The starting design is a 78-residue minibinder against an HTH domain-containing protein from Sphingomonadales.

Target sequence: MTDRMAKLDCQLALVHALSETTEGLTLDEMAERLGVNRRTAERMRDIIARHFDLDEIADDRRKRFLIRDSLRRVYTRPAPAEVAALQAEVDGQRAAGKEACAAHLASLLAKVTYLRTCM

Starting binder sequence: SLEEKMEEFKKYVKEKLENFKKFLEKKGGSMSEKKVAKDFGKLVEEVMKEMKKKGLKHYKRVMRFLKGKRKIFLEYLQ

Predicted starting complex, target first:
Amino acid sequence: MTDRMAKLDCQLALVHALSETTEGLTLDEMAERLGVNRRTAERMRDIIARHFDLDEIADDRRKRFLIRDSLRRVYTRPAPAEVAALQAEVDGQRAAGKEACAAHLASLLAKVTYLRTCM
Amino acid sequence: SLEEKMEEFKKYVKEKLENFKKFLEKKGGSMSEKKVAKDFGKLVEEVMKEMKKKGLKHYKRVMRFLKGKRKIFLEYLQ
């Protein structure tokens, strides 16, 4: 009984890890995080695949996995670095005198950026 | 804000799922699959009511997520 509950805890920890990852996890990373061998991690991944939409991402010679339907992805925001990069491009276009292009990029930036001004 | 309400909701769901796990652990694994599914159904109803109360959308996605969680719990009862 406690052994069964320990296995459940481990399984739920893997669900959580696959739900929170943005880049996905390889089987080796899953095994390392859980303290289990790769074969055990693969079986646990397969259980998750039966009950969740598990996305695969090719990473050179390996595959990375993540859960598509996690609650984390319901309200996804661009990363701060992505916002900063787009802002820098807007500034650069304006400095170059390309106001129409800068305005288009600024409009896109506004659309992808979520602010708490409407509440 | 919508963001604040979503974060509160995620915390609420996490706490509900953790309490459900503790409930199963307390029962010592003597609960039938049918009984566990019924009790999890009550959890789902509470979560959906909280979602409506907070004005949150994406009912199908939350429902699919909870359905997946239910199946994980059931995998370890057999």

All structures and binding effects described here are computed predictions, not experimental findings.

The binder meets the target with its first and third helices. Along helix 1, Leu2, Glu3, Met6 and Val13 cover the target's stretch from Leu71 to Arg77, and Lys21 reaches target Asp9. Along helix 3, Phe65, Ile72, Phe73 and Tyr76 lie on a hydrophobic surface that includes target Leu8, Leu12, Phe52 and Leu71, while Glu75 pairs with target Arg50. Each mutant is made from, and compared with, the best design so far, called the template.

## Mutant 1: position 21

Lysine 21, in helix 1, is changed to arginine. The lysine forms a salt bridge with target Asp9 and rests against Leu12. Judged against the template, the mutation confers improved predicted binding.

Arg21 keeps both partners, so the gain may come from its flat guanidinium group, which pairs well with a carboxylate. This mutant becomes the template.

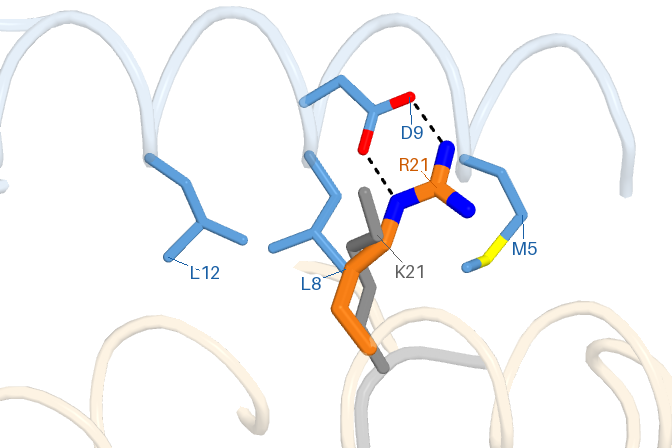
Lysine 21 (gray) to arginine (orange), with target Met5, Leu8, Asp9 and Leu12 (blue). Dashes in these pictures mark polar contacts in a single prediction; the text follows the consensus of the predictions, so the two can differ.

## Mutant 2: positions 58 and 75

The mutations are histidine 58 to glutamate and glutamate 75 to aspartate. His58, in a loop, touches target Val74. Glu75 lies against target Ile47, forms a salt bridge with Arg50 and hydrogen-bonds to His51. With both changes, binding is expected to decrease sharply.

Glu58 finds no lasting partner, and Asp75 keeps only the hydrogen bond. Either loss could be responsible, and the template stays.

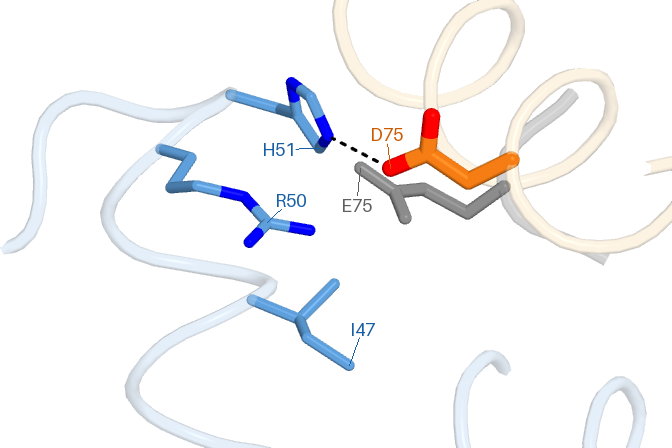
Glutamate 75 to aspartate, with target Ile47, Arg50 and His51.

## Mutant 3: positions 3 and 61

Here the mutations are glutamate 3 to leucine and arginine 61 to proline. Glu3 pairs with target Arg77 and Arg116, and Arg61 touches target Asp69 and Val74. The predicted effect is much weaker binding.

The mutant cannot be placed reliably on the target and is set aside. Proline may distort helix 3, though its effect is not isolated.

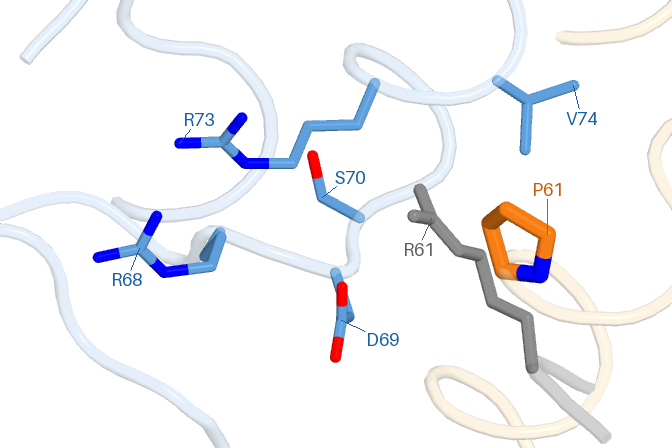
Arginine 61 to proline, near target Asp69, Ser70 and Val74.

## Mutant 4: position 75

Glutamate 75 to aspartate is now made alone, shortening the side chain that meets target Ile47, Arg50 and His51. Against the template, it confers greatly diminished predicted binding.

Asp75 still bonds to target His51 but loses Ile47 and the Arg50 salt bridge. The charge is unchanged, so reach appears to matter, down to a single methylene group. Glu75 stays.

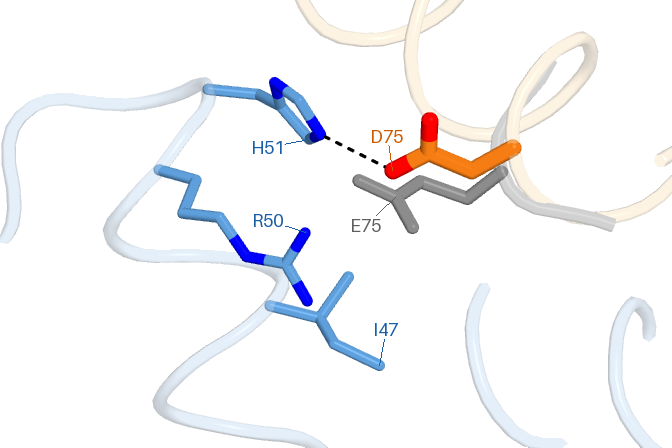
Glutamate 75 to aspartate, beside target Ile47, Arg50 and His51.

## Mutant 5: position 68

Glycine 68, which only grazes target His51 and Phe52, is changed to proline. Binding is expected to fall far below that of the template.

No dependable bound structure emerges. Proline lacks the amide hydrogen needed for helical hydrogen bonding and probably disrupts helix 3 in the middle of its binding face. Gly68 is retained.

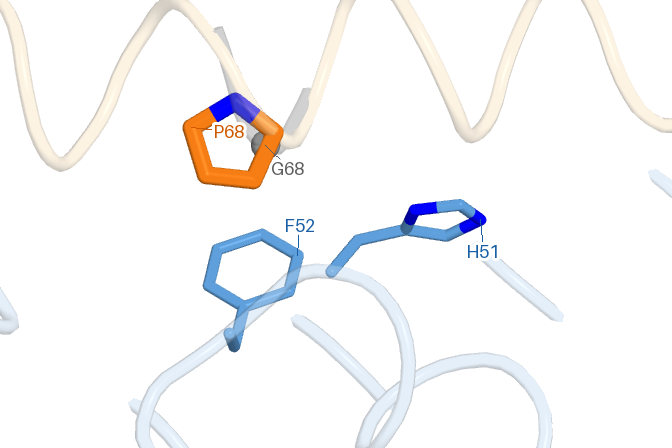
Glycine 68 to proline, with target His51 and Phe52.

## Mutant 6: positions 65 and 75

Phenylalanine 65 to glutamate is combined with glutamate 75 to lysine. Phe65 sits against target Phe52 and Leu71, and Glu75 pairs with target Arg50. Binding is predicted to become much weaker.

The binder's placement is uncertain, and neither mutation is kept. Both are plausible causes: one puts a charge on a hydrophobic patch, and the other sets a positive group beside an arginine.

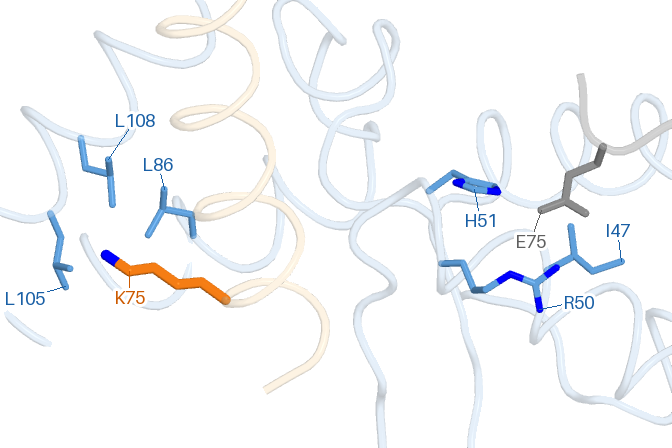
Glutamate 75 to lysine, overlaid on the template's pose, near target Ile47, Arg50 and His51.

## Mutant 7: positions 61 and 76

The mutations are arginine 61 to glutamine and tyrosine 76 to leucine. Arg61 touches target Asp69 and Val74, while Tyr76 lies against target Lys7 and Leu8 and hydrogen-bonds to Gln11. The pair confers greatly diminished binding in the prediction.

The new contacts cannot be read with confidence. Leucine could not supply the tyrosine's hydrogen bond, but Gln61 may also contribute. The template is unchanged.

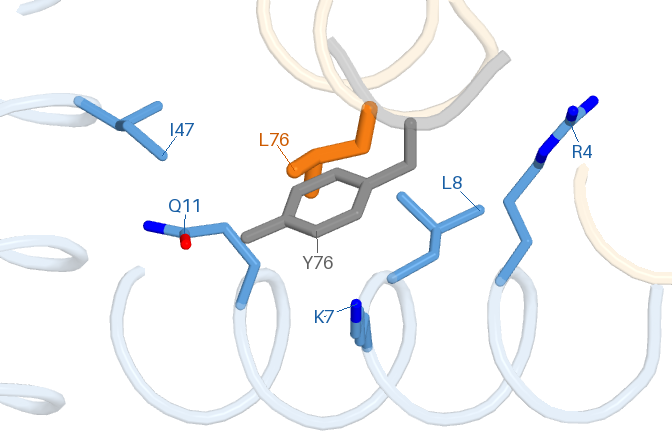
Tyrosine 76 to leucine, with target Arg4, Lys7, Leu8 and Gln11.

## Mutant 8: position 76

Tyrosine 76 to glutamate replaces the ring that contacts target Lys7, Leu8 and Gln11. Binding is expected to decrease steeply relative to the template.

The model settles on no clear arrangement. Although target Arg4 and Lys7 are nearby, a negative charge apparently cannot make up for the ring's packing and its hydroxyl. Tyr76 stays.

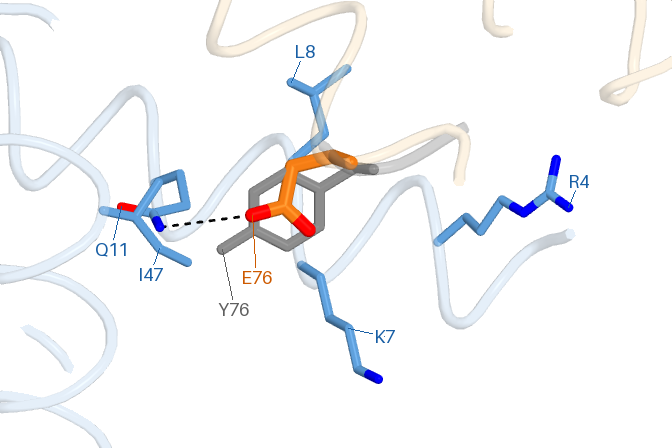
Tyrosine 76 to glutamate, among target Arg4, Lys7, Leu8 and Gln11.

## Mutant 9: position 75

Glutamate 75, the partner of target Ile47, Arg50 and His51, is changed to phenylalanine. The expected effect is that binding gets far weaker.

Phe75 still touches target Ile47 but makes neither the salt bridge nor the hydrogen bond. Hydrophobic contact alone seems insufficient here, and the mutation is dropped.

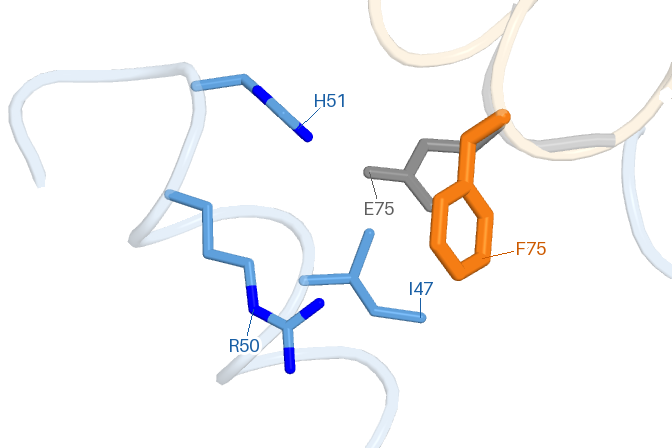
Glutamate 75 to phenylalanine, with target Ile47, Arg50 and His51.

## Mutant 10: position 75

Glutamate 75 to valine puts a small, branched side chain opposite the same three target residues. Judged against the template, it confers much poorer predicted binding.

No trustworthy complex results. Valine has neither the reach nor the carboxylate of glutamate and is less suited to a helix, any of which may matter. The template stands.

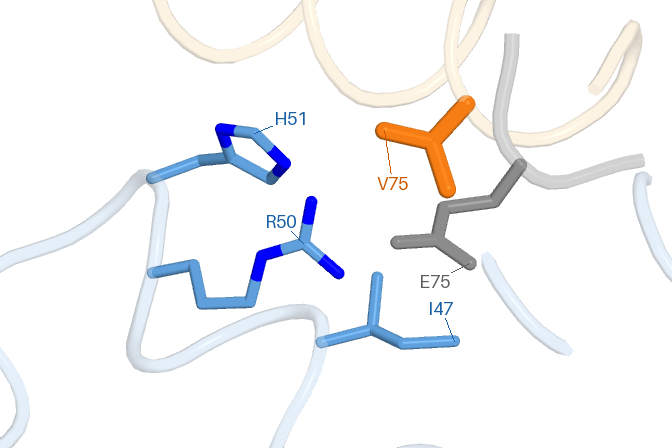
Glutamate 75 to valine, facing target Ile47, Arg50 and His51.

## Mutant 11: positions 2 and 73

Leucine 2 to tyrosine accompanies phenylalanine 73 to tryptophan. In the template, Leu2 brushes target Arg116 and Met119, and Phe73 rests on target Leu8 and Leu12. Binding is expected to decrease.

Tyr2 makes no stable contact. Trp73 keeps both leucines and adds target Met5, but binder Ile72 loses target Val15, and binder Gly29 loses a backbone hydrogen bond to target Arg4. The larger ring may shift the binder, though the two mutations are not separated. Neither is kept.

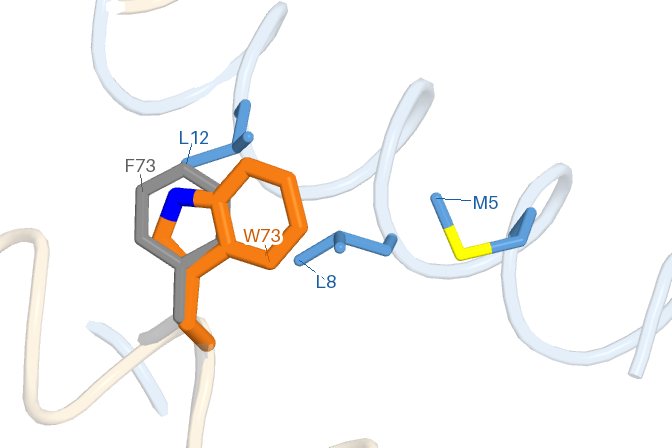
Phenylalanine 73 to tryptophan, with target Met5, Leu8 and Leu12.

## Mutant 12: positions 21 and 24

The mutations are arginine 21 to aspartate and leucine 24 to asparagine. Arg21 engages target Asp9 and Leu12, while Leu24 just reaches target Met5. The computed result is much weaker binding.

The mutant has no well-defined position on the target and is discarded. Asp21 would trade a salt bridge for repulsion, and Asn24 may destabilize helix 1.

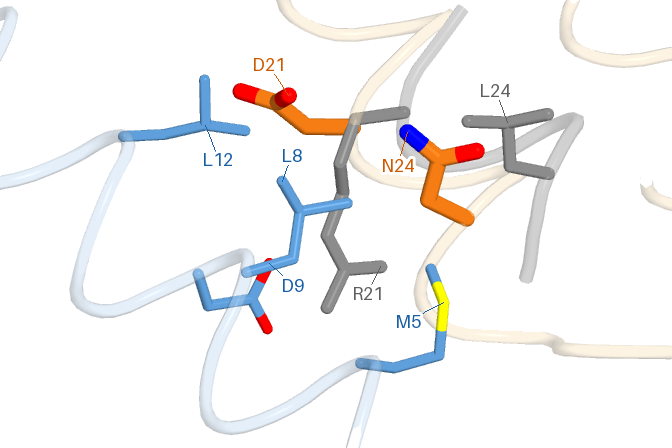
Arginine 21 to aspartate and leucine 24 to asparagine, overlaid on the template's pose, near target Met5, Asp9 and Leu12.

## Mutant 13: positions 21 and 73

Arginine 21 to glutamate is paired with phenylalanine 73 to leucine. The original residues share target Leu12, with Arg21 also meeting target Asp9 and Phe73 target Leu8. The pair confers sharply diminished predicted binding.

The bound geometry is unresolved. Repulsion from target Asp9 and reduced cover of the leucines are both reasonable explanations. The template remains.

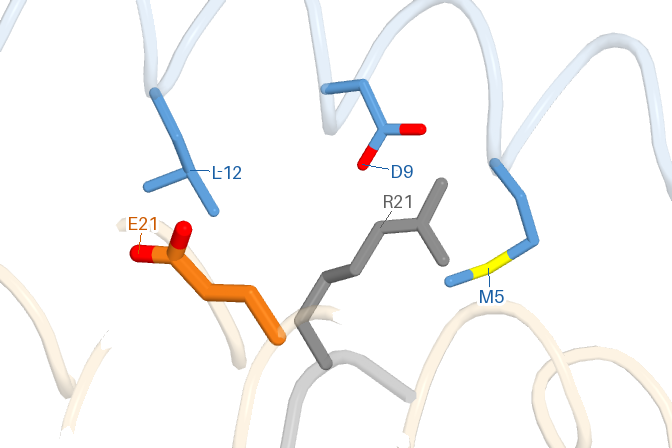
Arginine 21 to glutamate, with target Met5, Asp9 and Leu12.

## Mutant 14: positions 2 and 73

Leucine 2 to valine comes with phenylalanine 73 to glutamate. Leu2 hardly meets the target, whereas Phe73 covers target Leu8 and Leu12. Binding is expected to drop greatly.

No reliable placement is found, and the mutant is dropped. A carboxylate against two leucines is the more obvious liability, although Val2 is not tested alone.

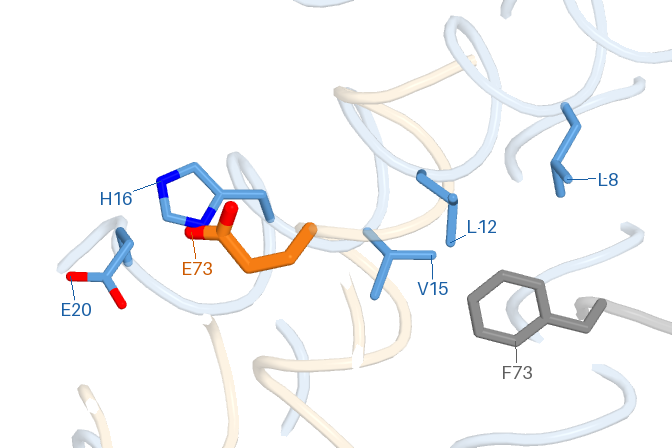
Phenylalanine 73 to glutamate, overlaid on the template's pose, near target Leu8, Leu12 and Val15.

## Mutant 15: positions 6 and 75

The mutations are methionine 6 to leucine and glutamate 75 to aspartate. Met6 touches the target's Tyr75, and the binder's Glu75 spans target Ile47, Arg50 and His51. The predicted effect is far weaker binding.

The complex is too uncertain to show contacts. Asp75 alone causes a large predicted loss in mutant 4, so little can be inferred about Leu6. Neither is carried forward.

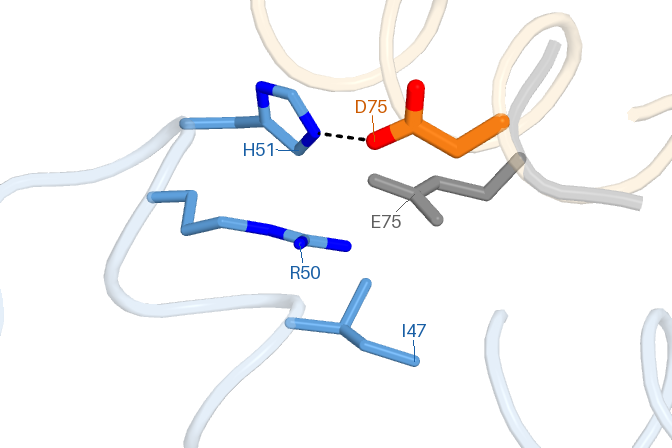
Glutamate 75 to aspartate, near target Ile47, Arg50 and His51.

## Mutant 16: positions 14 and 61

Lysine 14 to asparagine joins arginine 61 to tyrosine. Lys14 has no consistent target partner, and Arg61 lies against target Asp69 and Val74. Judged against the template, the pair confers diminished predicted binding.

Asn14 is also unengaged, and Tyr61 only skims target Asp69. Binder Arg64 gains a salt bridge to target Asp53, but the binder loses polar links to target Arg77 and Arg4. Poorer packing at position 61 may contribute. The template stays.

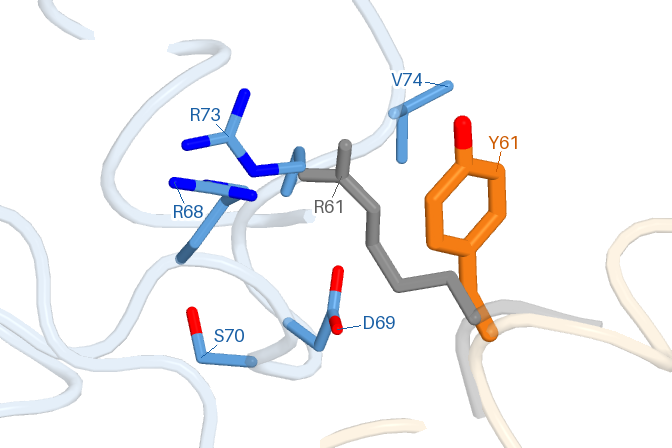
Arginine 61 to tyrosine, with target Asp69, Ser70 and Val74.

## Mutant 17: positions 57 and 73

Lysine 57 to leucine is combined with phenylalanine 73 to glutamine. Lys57, in a loop, makes no lasting target contact, while Phe73 sits on target Leu8 and Leu12. Binding is expected to decrease greatly.

The binder cannot be positioned with confidence, and the mutant is set aside. A polar amide probably suits the leucine patch poorly, though Leu57 may share responsibility.

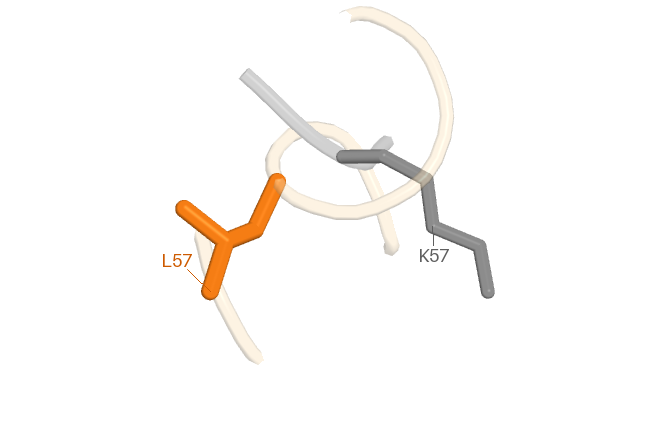
Lysine 57 to leucine, overlaid on the template's pose, with no target residue close enough to draw.

## Mutant 18: positions 3 and 14

The mutations are glutamate 3 to proline and lysine 14 to tryptophan. Glu3 forms salt bridges with target Arg77 and Arg116, and Lys14 has no regular partner. The predicted effect is that binding gets stronger.

Pro3 gives up those bridges, but Trp14 lies against target His16, Ser19 and Leu71 and hydrogen-bonds to Glu20. Binder Leu56 and the backbone of Lys57 also engage target Tyr75. The indole plausibly fills unused surface, and proline is usually tolerated in a helix's first turn, but the credit cannot be divided. Both mutations enter the template.

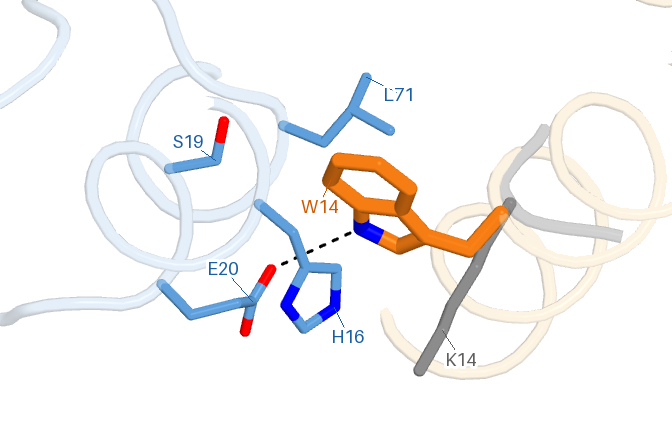
Lysine 14 to tryptophan, with target His16, Ser19, Glu20 and Leu71.

## Mutant 19: positions 10 and 69

Lysine 10 to isoleucine accompanies lysine 69 to methionine. Lys10 pairs with target Glu20 and touches Leu71, but sits near the like charge of target Arg72. Lys69 touches target Phe52. Against the template, the pair confers improved predicted binding.

Ile10 contacts target Leu71 and Arg72, and Met69 contacts target Val15 and Phe52. Binder Glu7 gains a salt bridge to target Arg72, while Trp14 exchanges target Ser19, Glu20 and Leu71 for Leu12. Relief of repulsion and a better hydrophobic match may both help. Both mutations are kept.

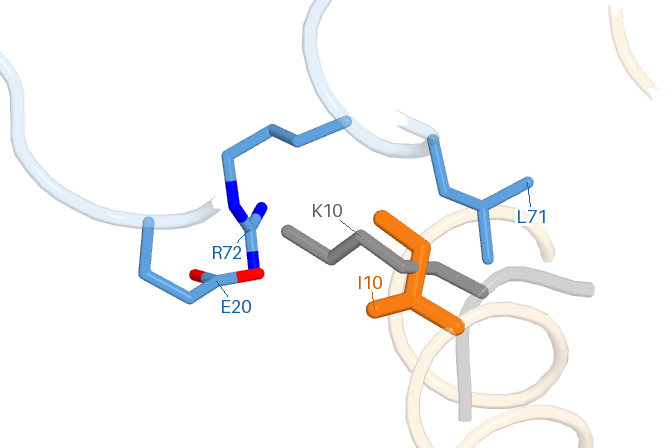
Lysine 10 to isoleucine, with target Glu20, Leu71 and Arg72.

## The final design and what the target favors

Mutant 19 is the best design, with predicted binding far better than at the start. It carries glutamate 3 to proline, lysine 10 to isoleucine, lysine 14 to tryptophan, lysine 21 to arginine and lysine 69 to methionine.

Final binder sequence: SLPEKMEEFIKYVWEKLENFRKFLEKKGGSMSEKKVAKDFGKLVEEVMKEMKKKGLKHYKRVMRFLKGMRKIFLEYLQ

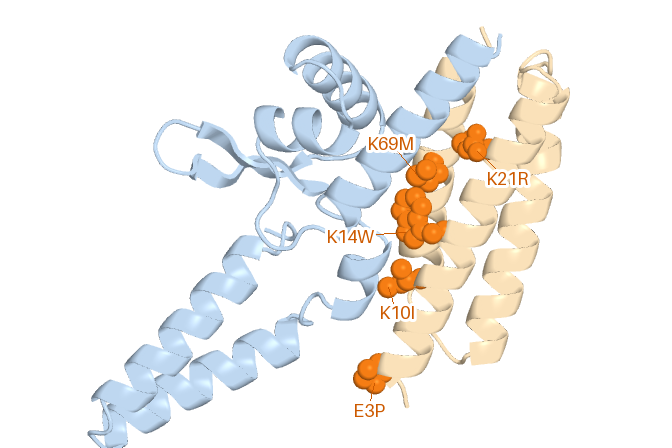
The final complex, with the target pale blue, the binder pale orange and the side chains that differ from the start as orange spheres.

On binder helix 3, the predictions favor a hydrophobic face: Phe65, Met69 and Ile72 around target Phe52, and Phe73 on target Leu8. Single mutations give the clearest evidence at the end of this helix. Position 75 calls for glutamate, with the charge and length to engage both target Arg50 and His51, and position 76 favors tyrosine, which combines packing with a hydrogen bond to target Gln11.

On helix 1, they favor arginine at position 21, opposite target Asp9. They also favor isoleucine at 10, against target Leu71 and Arg72, and tryptophan at 14, over target Leu12, Val15 and His16, although each of these arrives with a second mutation.

The predictions argue against shortening or neutralizing binder Glu75, making position 76 acidic, and placing proline within helix 3. With the lesser certainty of paired mutations, they also disfavor acids at positions 21 and 65 and replacement of binder Arg61 or Phe73.